# An antibody Fv against an Actinomycetes CBS domain-containing protein

The starting design is an antibody Fv whose loops lie across strands and loops of a CBS domain-containing protein from Actinomycetes. All structures and binding effects described here are computed, not measured.

Target: MRARDMAVGYESVTVDSPALDGARLLAEHRLPGLLVLDGGTPVAILPASQLVKVIVPGYVIEDPALAAVVDERHADRLCAALAGRTVGDCLPNPAVAPPVAAPDDTALEVAALMARERSPLVAVVDTDKAGPNLLGVITASQLLHRLLAVND

Starting design: VH: QVQLQESGPGLVKPSETLSLTCTVSGGLSSNARWSWIRQPPGKGLEWIGYITVDGTTYYNPSLKSRVTISVDTAKNQFSLNLNSVTAADTAVYYCARKIIDLRPGGTLTFYFDVWGQGTPVTVSS VL: DIVMTQSPLSLPVTPGEPASMSCRSSQSLVNPRGKNYLDWYLQKPGQSPQLLIYLGSKRFSGVSDRFSGSGSGTNFTLKISRVEAEDVGVYYCMQNVWRLSTFGPGTKVDIK

Computed backbone of the complex, before any changes:
């Protein structure tokens, strides 16, 4: 089983996408992160936790007891915190591209890459004269599903 | 062998639009930010912005309100429009390819590897 | 916005001697994996710029080993081990951490 056989389409946004669109996709599909594209090239992963970090005030992170006393109006302003911002504005500084597998990498090689990089996603990229072409993404859950099914 | 060549009028009147085209021999690849850079006389380089073949753009914030970069993949060309020019826009304009290098096991890397010759543009009445 | 500065702005040199110039950024150019997104370009008189160094220290293909880049974070240095007459021109550093590219003001290298 090769990386090209496991790669699937995955929810993605561009660096220019509104941050709210990214947040909605993460929530609606219950994803741990989104693939971020710049001109079709995967340049980053936007973790759901990074968006949570943007919307929670710093003083609440530093003193969790304040979370219990924050009124509902702060919660109602979560969308306002992301308004006018792009996905690119919310990325970790600087953004880190997803780990990349070659199309002919084995499932075990992909698993090792995920473990070493501690990433829930691996991008499968074929390189040729025109440059890198994204074939798809392998998630950790898909990889585990395929590895367990192979014994059948 | 990718080669870039700028073309367009060398003289533009104040308040008009500067329009330049870059022709890319060897083709517009998806692994690049097709970029415009300018250099006023006796001054340094100023990055203007880029376009990718799928139409994604990003512009220098100081110029963003006046800049449009477009691409025509059928003609292997990308273009710069700069609106409402003044004498301060007098410069040599370069197109350049900025490679986006992302390989298995590698680090995401960017650099300008190919530049056009540059085309001088004067803004004068 | 990242501000790039270079010093000296003018560097008179003697052929055969070493030369050194510096570049500073207002923000760190290092990514979480320790890579510095800083390039050096040379613009010879009457020519387009050409890449010398990328990722702070890596020489581009075909660039003489007389050129070396070093530094990290906010401070970077370009060195020429033995200056030749063809090294005359303006040397620009450029940050390219993300989508915005910002050139420094340049160091003009000229023969004394």
């Amino acid at each position: 089983m090769r990386a090209r056989d496991m790669a699937v389409g995955y929810e993605s946004v561009t660096v220019d996408s509104p941050a709210l669109d990214g947040a909605r996709l993460l929530a609606e599909h219950r994803l741990p992160g989104l693939l971020v594209l710049d001109g079709g090239t995967p340049v980053a992963i936007l973790p759901a936790s990074q968006l949570v970090k943007v919307i929670v005030p710093g003083y609440v992170i530093e003193d969790p007891a304040l979370a219990a006393v924050v009124d509902e109006r702060h919660a109602d302003r979560l969308c306002a915190a992301l308004a006018g911002r792009t996905v690119g504005d919310c990325l970790p500084n600087p953004a880190v591209a997803p780990p990349v597998a070659a199309p002919d990498d084995t499932a075990l090689e992909v698993a090792a890459l995920m473990a070493r990089e501690r990433s829930p996603l691996v991008a499968v990229v074929d390189t040729d004269k025109a440059g890198p072409n994204l074939l798809g993404v392998i998630t950790a859950s898909q990889l585990l599903h395929r590895l367990l099914a192979v014994n059948d | 062998q990718v080669q870039l060549q700028e073309s367009g009028p060398g003289l533009v009147k104040p308040s008009e639009t500067l329009s330049l085209t870059c022709t890319v021999s060897g083709g517009l690849s998806s692994n690049a930010r097709w970029s415009w850079i300018r250099q006023p006389p006796g001054k340094g380089l100023e990055w203007i912005g880029y376009i990718t073949v799928d139409g994604t753009t990003y512009y220098n914030p100081s110029l963003k309100s006046r800049v449009t970069i477009s691409v025509d993949t059928a003609k292997n060309q990308f273009s710069l429009n700069l609106n409402s020019v003044t004498a301060a826009d007098t410069a040599v304009y370069y197109c350049a390819r900025k490679i986006i290098d992302l390989r298995p096991g590698g680090t995401l890397t960017f650099y300008f590897d190919v530049w056009g010759q540059g085309t001088p543009v004067t803004v004068s009445s | 916005d990242i501000v790039m500065t270079q010093s000296p702005l003018s560097l008179p040199v003697t052929p055969g001697e070493p030369a050194s110039m510096s570049c500073r950024s207002s923000q760190s150019l290092v990514n979480p994996r320790g890579k510095n997104y800083l390039d050096w370009y040379l613009q010879k008189p009457g020519q387009s710029p050409q890449l010398l160094i990328y990722l702070g220290s890596k020489r581009f293909s075909g660039v003489s080993d007389r050129f070396s880049g070093s530094g990290s974070g906010t401070n970077f240095t370009l060195k020429i081990s033995r200056v030749e007459a063809e090294d005359v021109g303006v040397y620009y550093c450029m940050q390219n951490v993300w989508r915005l590219s910002t050139f420094g003001p340049g160091t003009k290298v000229d023969i004394k």

Numbering is sequential along each chain. Heavy-chain R33 and Y50 meet target D38 with a salt bridge and a hydrogen bond, while heavy-chain T52 and D54 rest against target G39. CDR-H3 spans target T41–V43, A97 and V100–A102. Light-chain W98 sits among target V15, V43, L91 and A95, and light-chain R33 and R99 pair with target E117 and D16, respectively.

Each mutant is compared with its parent sequence, the best design up to that point.

## 1. Heavy-chain T56L/light-chain W98Y

Here T56L/W98Y sharply lowers predicted binding. In the parent sequence, heavy-chain T56 only grazes target D16 and D38, whereas light-chain W98 covers a hydrophobic patch. The mutant has no reliable pose. Tyrosine may cover that patch poorly, or leucine may suit its acidic neighbours badly.

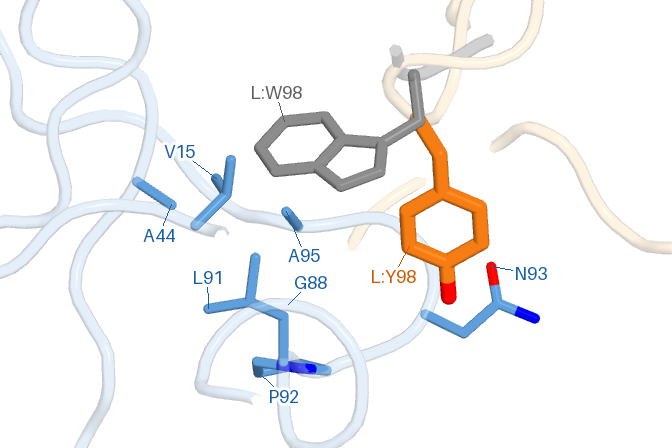
Light-chain W98Y, old side chain gray and new orange, with target residues including V15, L91 and A95 in blue. The close-ups each come from a single predicted structure, whose polar contacts are dashed; the text goes by what most predictions agree on, which may be fewer bonds.

## 2. Heavy-chain P104L/light-chain W98L

Predicted binding strength for P104L/W98L seems lower than for the parent sequence. Heavy-chain P104 originally lies along target V100–A102, but the mutant cannot be placed with confidence. Both new side chains are hydrophobic, suggesting that the shape of the proline, the tryptophan or both matters.

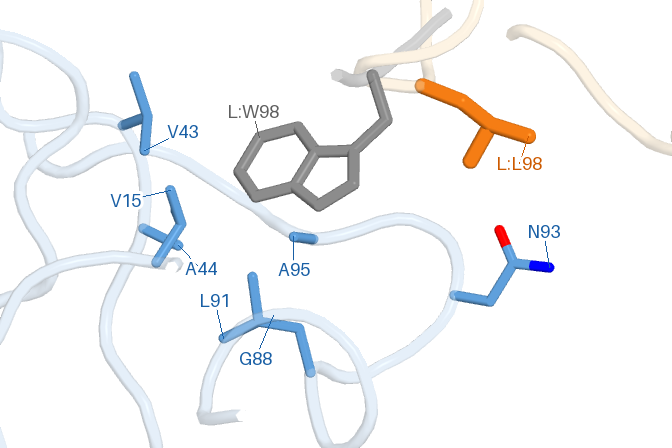
Light-chain W98L near target V15, V43, L91 and A95.

## 3. Light-chain N31D/V97T

The modelled complex with N31D/V97T is likely tighter than with the parent sequence. Both original residues touch target P94. Threonine keeps that contact, adding a hydroxyl to a valine-like shape, while aspartate has no consistent partner. Light-chain W98 gains target A44, and CDR-H3 gives up some packing. A shift in seating may explain the gain, which cannot be assigned to either substitution. Both are carried forward.

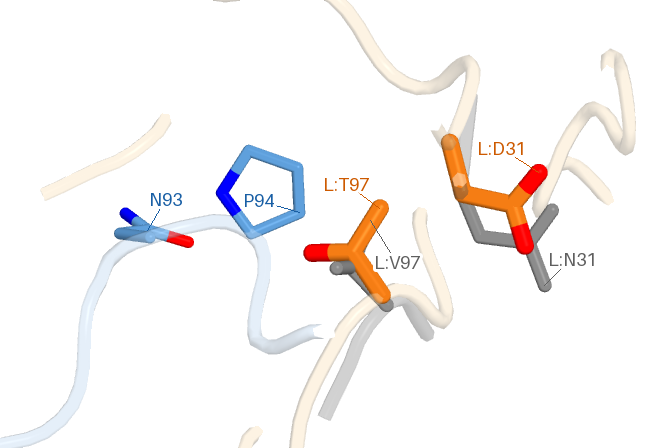
Light-chain N31D/V97T beside target N93 and P94, with the old binder overlaid on the new pose.

## 4. Light-chain R33N/L100T

R33N/L100T is worth a look, because it leaves predicted binding about the same. Light-chain R33 forms a salt bridge with target E117, which asparagine hardly reaches. Light-chain position 100 has no stable contact either way, and heavy-chain L108 picks up target V43. The bridge appears dispensable or compensated. The parent sequence stays.

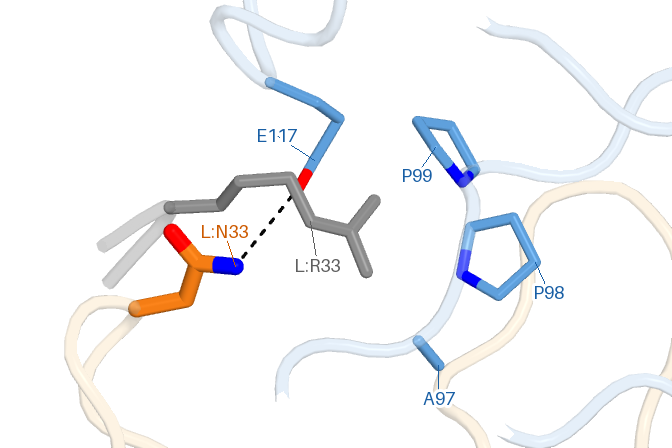
Light-chain R33N near target A97–P99 and E117.

## 5. Heavy-chain T52L

The expected effect of T52L on affinity is strongly detrimental. This CDR-H2 threonine just brushes target G39, and leucine leaves no dependable pose. So light a contact hardly explains the loss, but there may be too little room for a larger side chain.

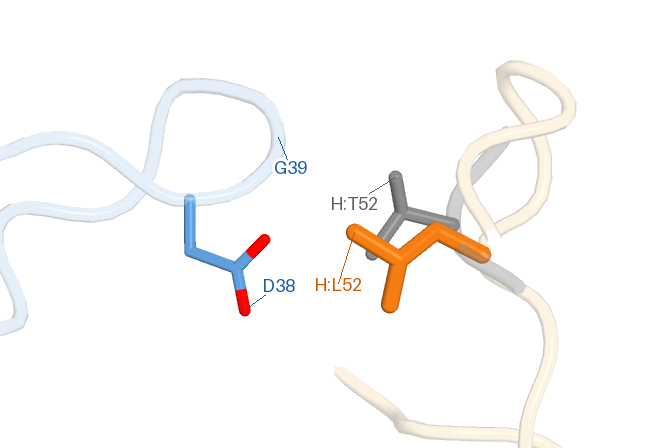
Heavy-chain T52L beside target D38 and G39.

## 6. Heavy-chain R33N/L102K

Here R33N/L102K greatly lowers computed binding. In the parent sequence, the arginine pairs with target D38 and the leucine leans on target V100. No trustworthy pose emerges for the mutant. Removing a complementary charge and placing a new charge against a nonpolar surface are both plausible costs.

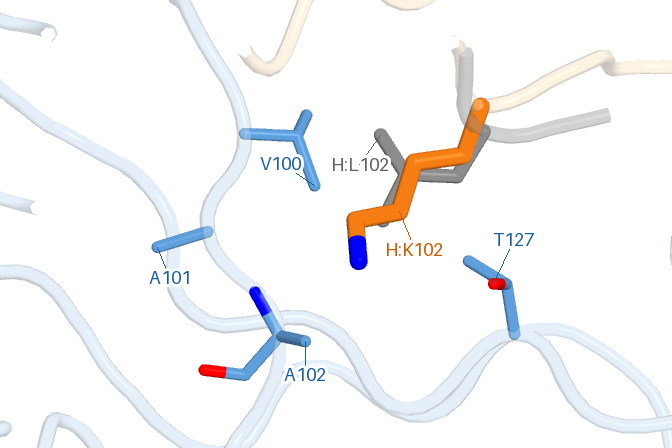
Heavy-chain L102K near target V100–A102 and T127.

## 7. Heavy-chain S29N/light-chain R33E

Modelled binding strength for S29N/R33E seems level with the parent sequence, which is retained. Heavy-chain position 29 goes from no lasting contact to skimming target A130. The light-chain glutamate replaces the salt bridge to target E117 with a like charge. New contacts from heavy-chain T56 and T57 to target D16 may offset the repulsion, but again this arginine looks replaceable.

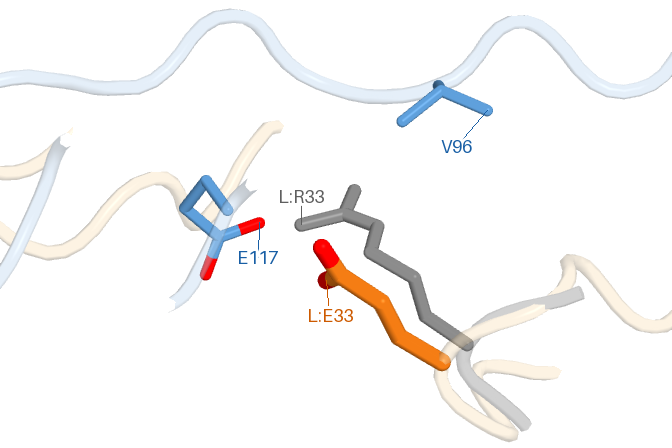
Light-chain R33E near target V96 and E117, with the old binder overlaid on the new pose.

## 8. Light-chain T97R/W98F

The complex with T97R/W98F is predicted to be far looser than with the parent sequence. Light-chain T97 normally sits against target P94, next to the tryptophan's hydrophobic patch, and the mutant's placement is uncertain. Phenylalanine lacks the indole's breadth and hydrogen-bond donor, though a bulky arginine could also be responsible.

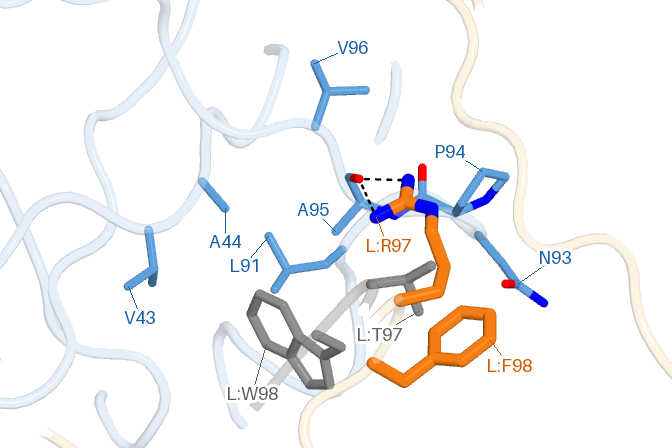
Light-chain T97R/W98F near target V43, A44, L91 and N93–V96.

## 9. Heavy-chain G106S/L108P

G106S/L108P is worth a look, because it greatly improves predicted binding. Within CDR-H3, serine preserves glycine's backbone hydrogen bond with target V100. Proline keeps leucine's contact with that valine and also reaches target A97. Elsewhere, heavy-chain T56 gains a hydrogen bond to target D16 as light-chain R99 loses its salt bridge there.

Both substitutions restrict backbone freedom, so they may hold the loop nearer its bound shape. Their separate contributions are unknown, and both are carried forward.

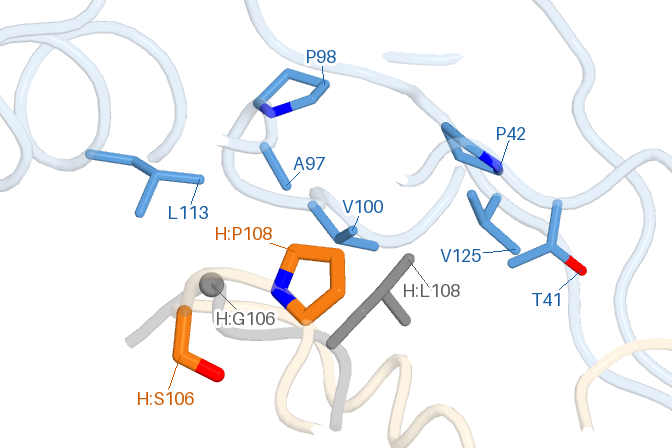
Heavy-chain G106S/L108P among target residues including T41, A97 and V100.

## 10. Heavy-chain F110P

The expected effect of F110P on affinity is beneficial. Phenylalanine touches target V43, whereas proline makes no persistent contact, so local packing does not explain the gain. Heavy-chain T52 settles against target G39 and light-chain P32 against target V96, while heavy-chain T56 releases target D16. Proline may shape CDR-H3 so that neighbouring loops sit better. F110P joins the parent sequence.

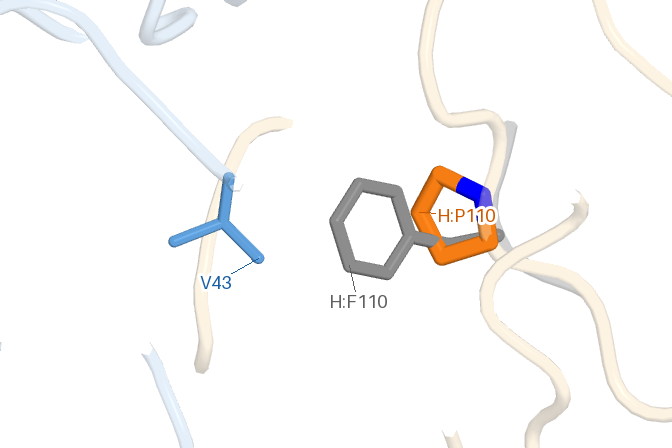
Heavy-chain F110P beside target V43.

## 11. Heavy-chain D54E

Here D54E keeps predicted binding steady. Either acidic side chain rests on target G39. Heavy-chain R33 and Y50 lose their bonds to target D38, while heavy-chain T56 regains its hydrogen bond to target D16. The exchanges appear to balance, and the parent sequence stays.

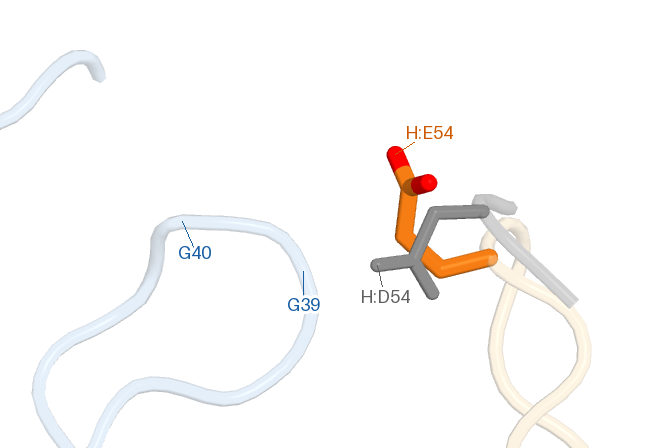
Heavy-chain D54E beside target G39 and G40.

## 12. Heavy-chain N31V

Computed binding strength for N31V seems lower than for the parent sequence. Both CDR-H1 side chains lie against target P132, and heavy-chain T107 trades target P99 for A97 and E117. These contacts offer no clear explanation. A nonpolar, beta-branched residue may suit this loop less well.

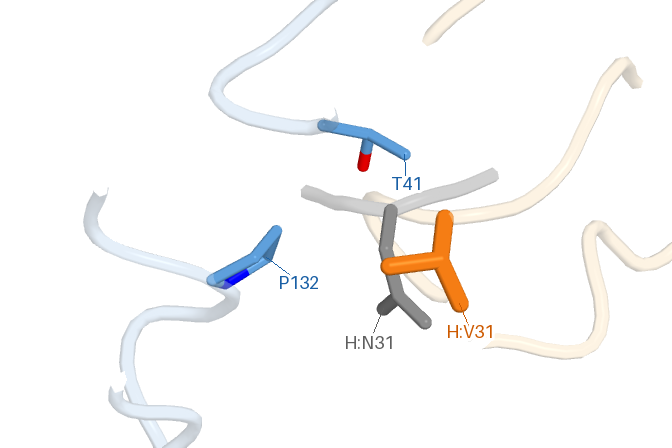
Heavy-chain N31V near target T41 and P132.

## 13. Heavy-chain R33I/light-chain Y37L

The modelled complex with R33I/Y37L is likely much looser than with the parent sequence. Isoleucine cannot keep the salt bridge to target D38 and scarcely meets it. Leucine retains tyrosine's contact with target P94, but light-chain K35 loses its salt bridge to target E117, and light-chain T97 its backbone hydrogen bond with target A95. Since D54E loses the D38 bridge without penalty, that loss alone may not explain the drop.

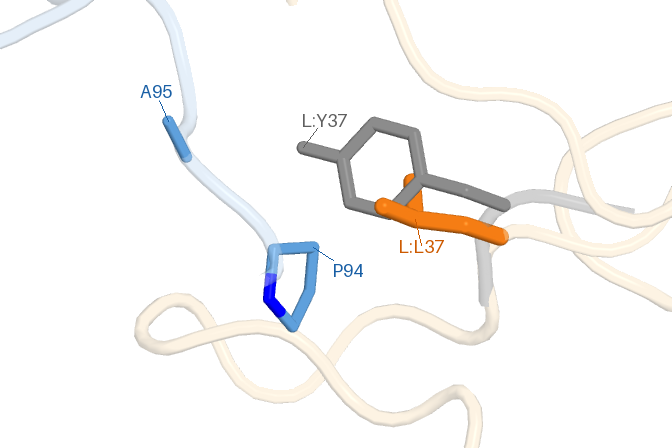
Light-chain Y37L beside target P94 and A95.

## 14. Heavy-chain T52H/P104M

T52H/P104M is worth a look, because it severely impairs predicted binding. Methionine keeps proline's contacts with target A101 and A102 and adds V100. Histidine keeps threonine's contact with target G39 but loses D38, and nearby heavy-chain Y50 and D54 lose their hold on the same turn. Crowding at heavy-chain position 52 would agree with T52L, although methionine may contribute.

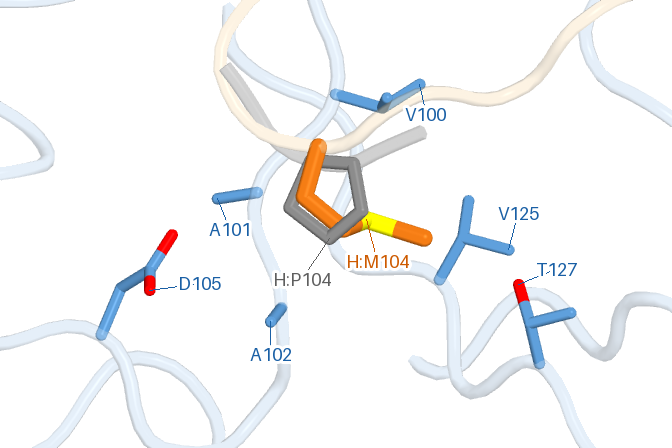
Heavy-chain P104M near target V100–A102, D105, V125 and T127.

## 15. Heavy-chain S30T

No appreciable effect on affinity is expected from S30T. Both residues hydrogen-bond to target T41 through their backbone, so the extra methyl group presumably matters little. The parent sequence stays.

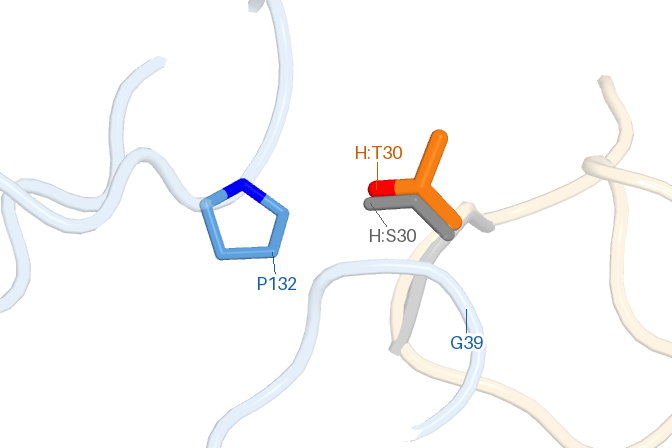
Heavy-chain S30T near target G39 and P132.

## 16. Heavy-chain L102V

Here L102V leaves computed binding about level. Leucine touches target T41 and P132, while valine touches target V100, V125 and P132. CDR-H1 gains contacts as CDR-H2 loses some at target D38 and G39, apparently an even trade. The substitution is not kept.

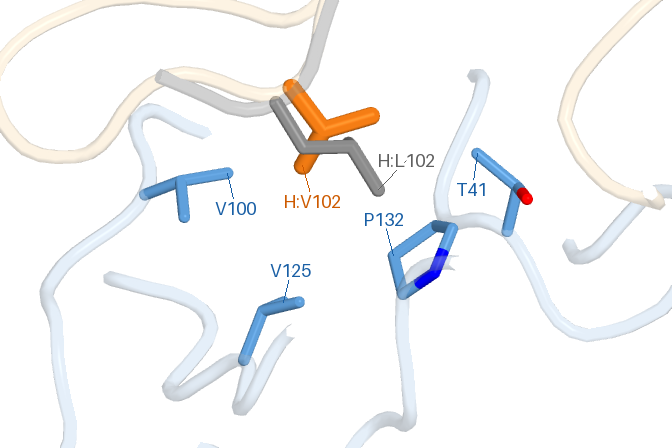
Heavy-chain L102V among target T41, V100, V125 and P132.

## The final design and what the target favors

The best design is mutant 10, carrying heavy-chain G106S/L108P/F110P and light-chain N31D/V97T. It is predicted to bind far better than the start, with a confidently modelled interface.

Final design: VH: QVQLQESGPGLVKPSETLSLTCTVSGGLSSNARWSWIRQPPGKGLEWIGYITVDGTTYYNPSLKSRVTISVDTAKNQFSLNLNSVTAADTAVYYCARKIIDLRPGSTPTPYFDVWGQGTPVTVSS VL: DIVMTQSPLSLPVTPGEPASMSCRSSQSLVDPRGKNYLDWYLQKPGQSPQLLIYLGSKRFSGVSDRFSGSGSGTNFTLKISRVEAEDVGVYYCMQNTWRLSTFGPGTKVDIK

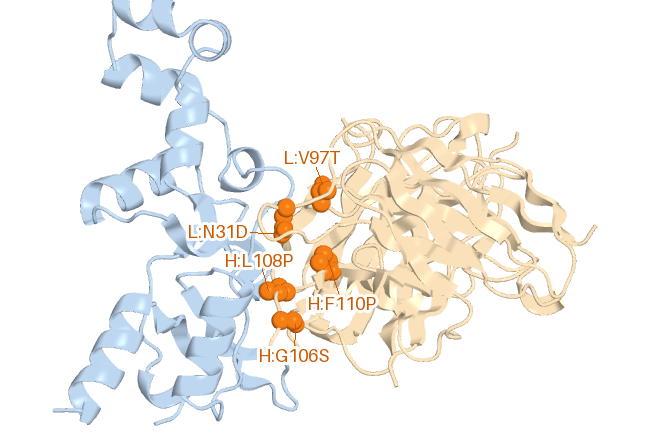
The final complex, target pale blue and binder pale orange, with side chains that differ from the start as orange spheres.

The predictions favor a CDR-H3 that hydrogen-bonds to the backbone of target V100 through heavy-chain G105 and S106, with heavy-chain P108 against target A97 and V100. Proline at heavy-chain position 110 helps on its own, probably through loop shape. Heavy-chain position 102 accepts leucine or valine.

At the target D38–G39 turn, they favor a small threonine at heavy-chain position 52 and probably arginine at heavy-chain position 33. They also favor light-chain W98 on target V15, V43, A44, L91 and A95, with the compact, polar pair of light-chain D31 and T97 beside target P94. The cases for that arginine and tryptophan rest on paired substitutions. Light-chain R33 and heavy-chain S30 and D54 are more forgiving.

The predictions argue against bulk at heavy-chain position 52, valine at heavy-chain position 31 and, less certainly, lysine at heavy-chain position 102 or smaller replacements for light-chain W98.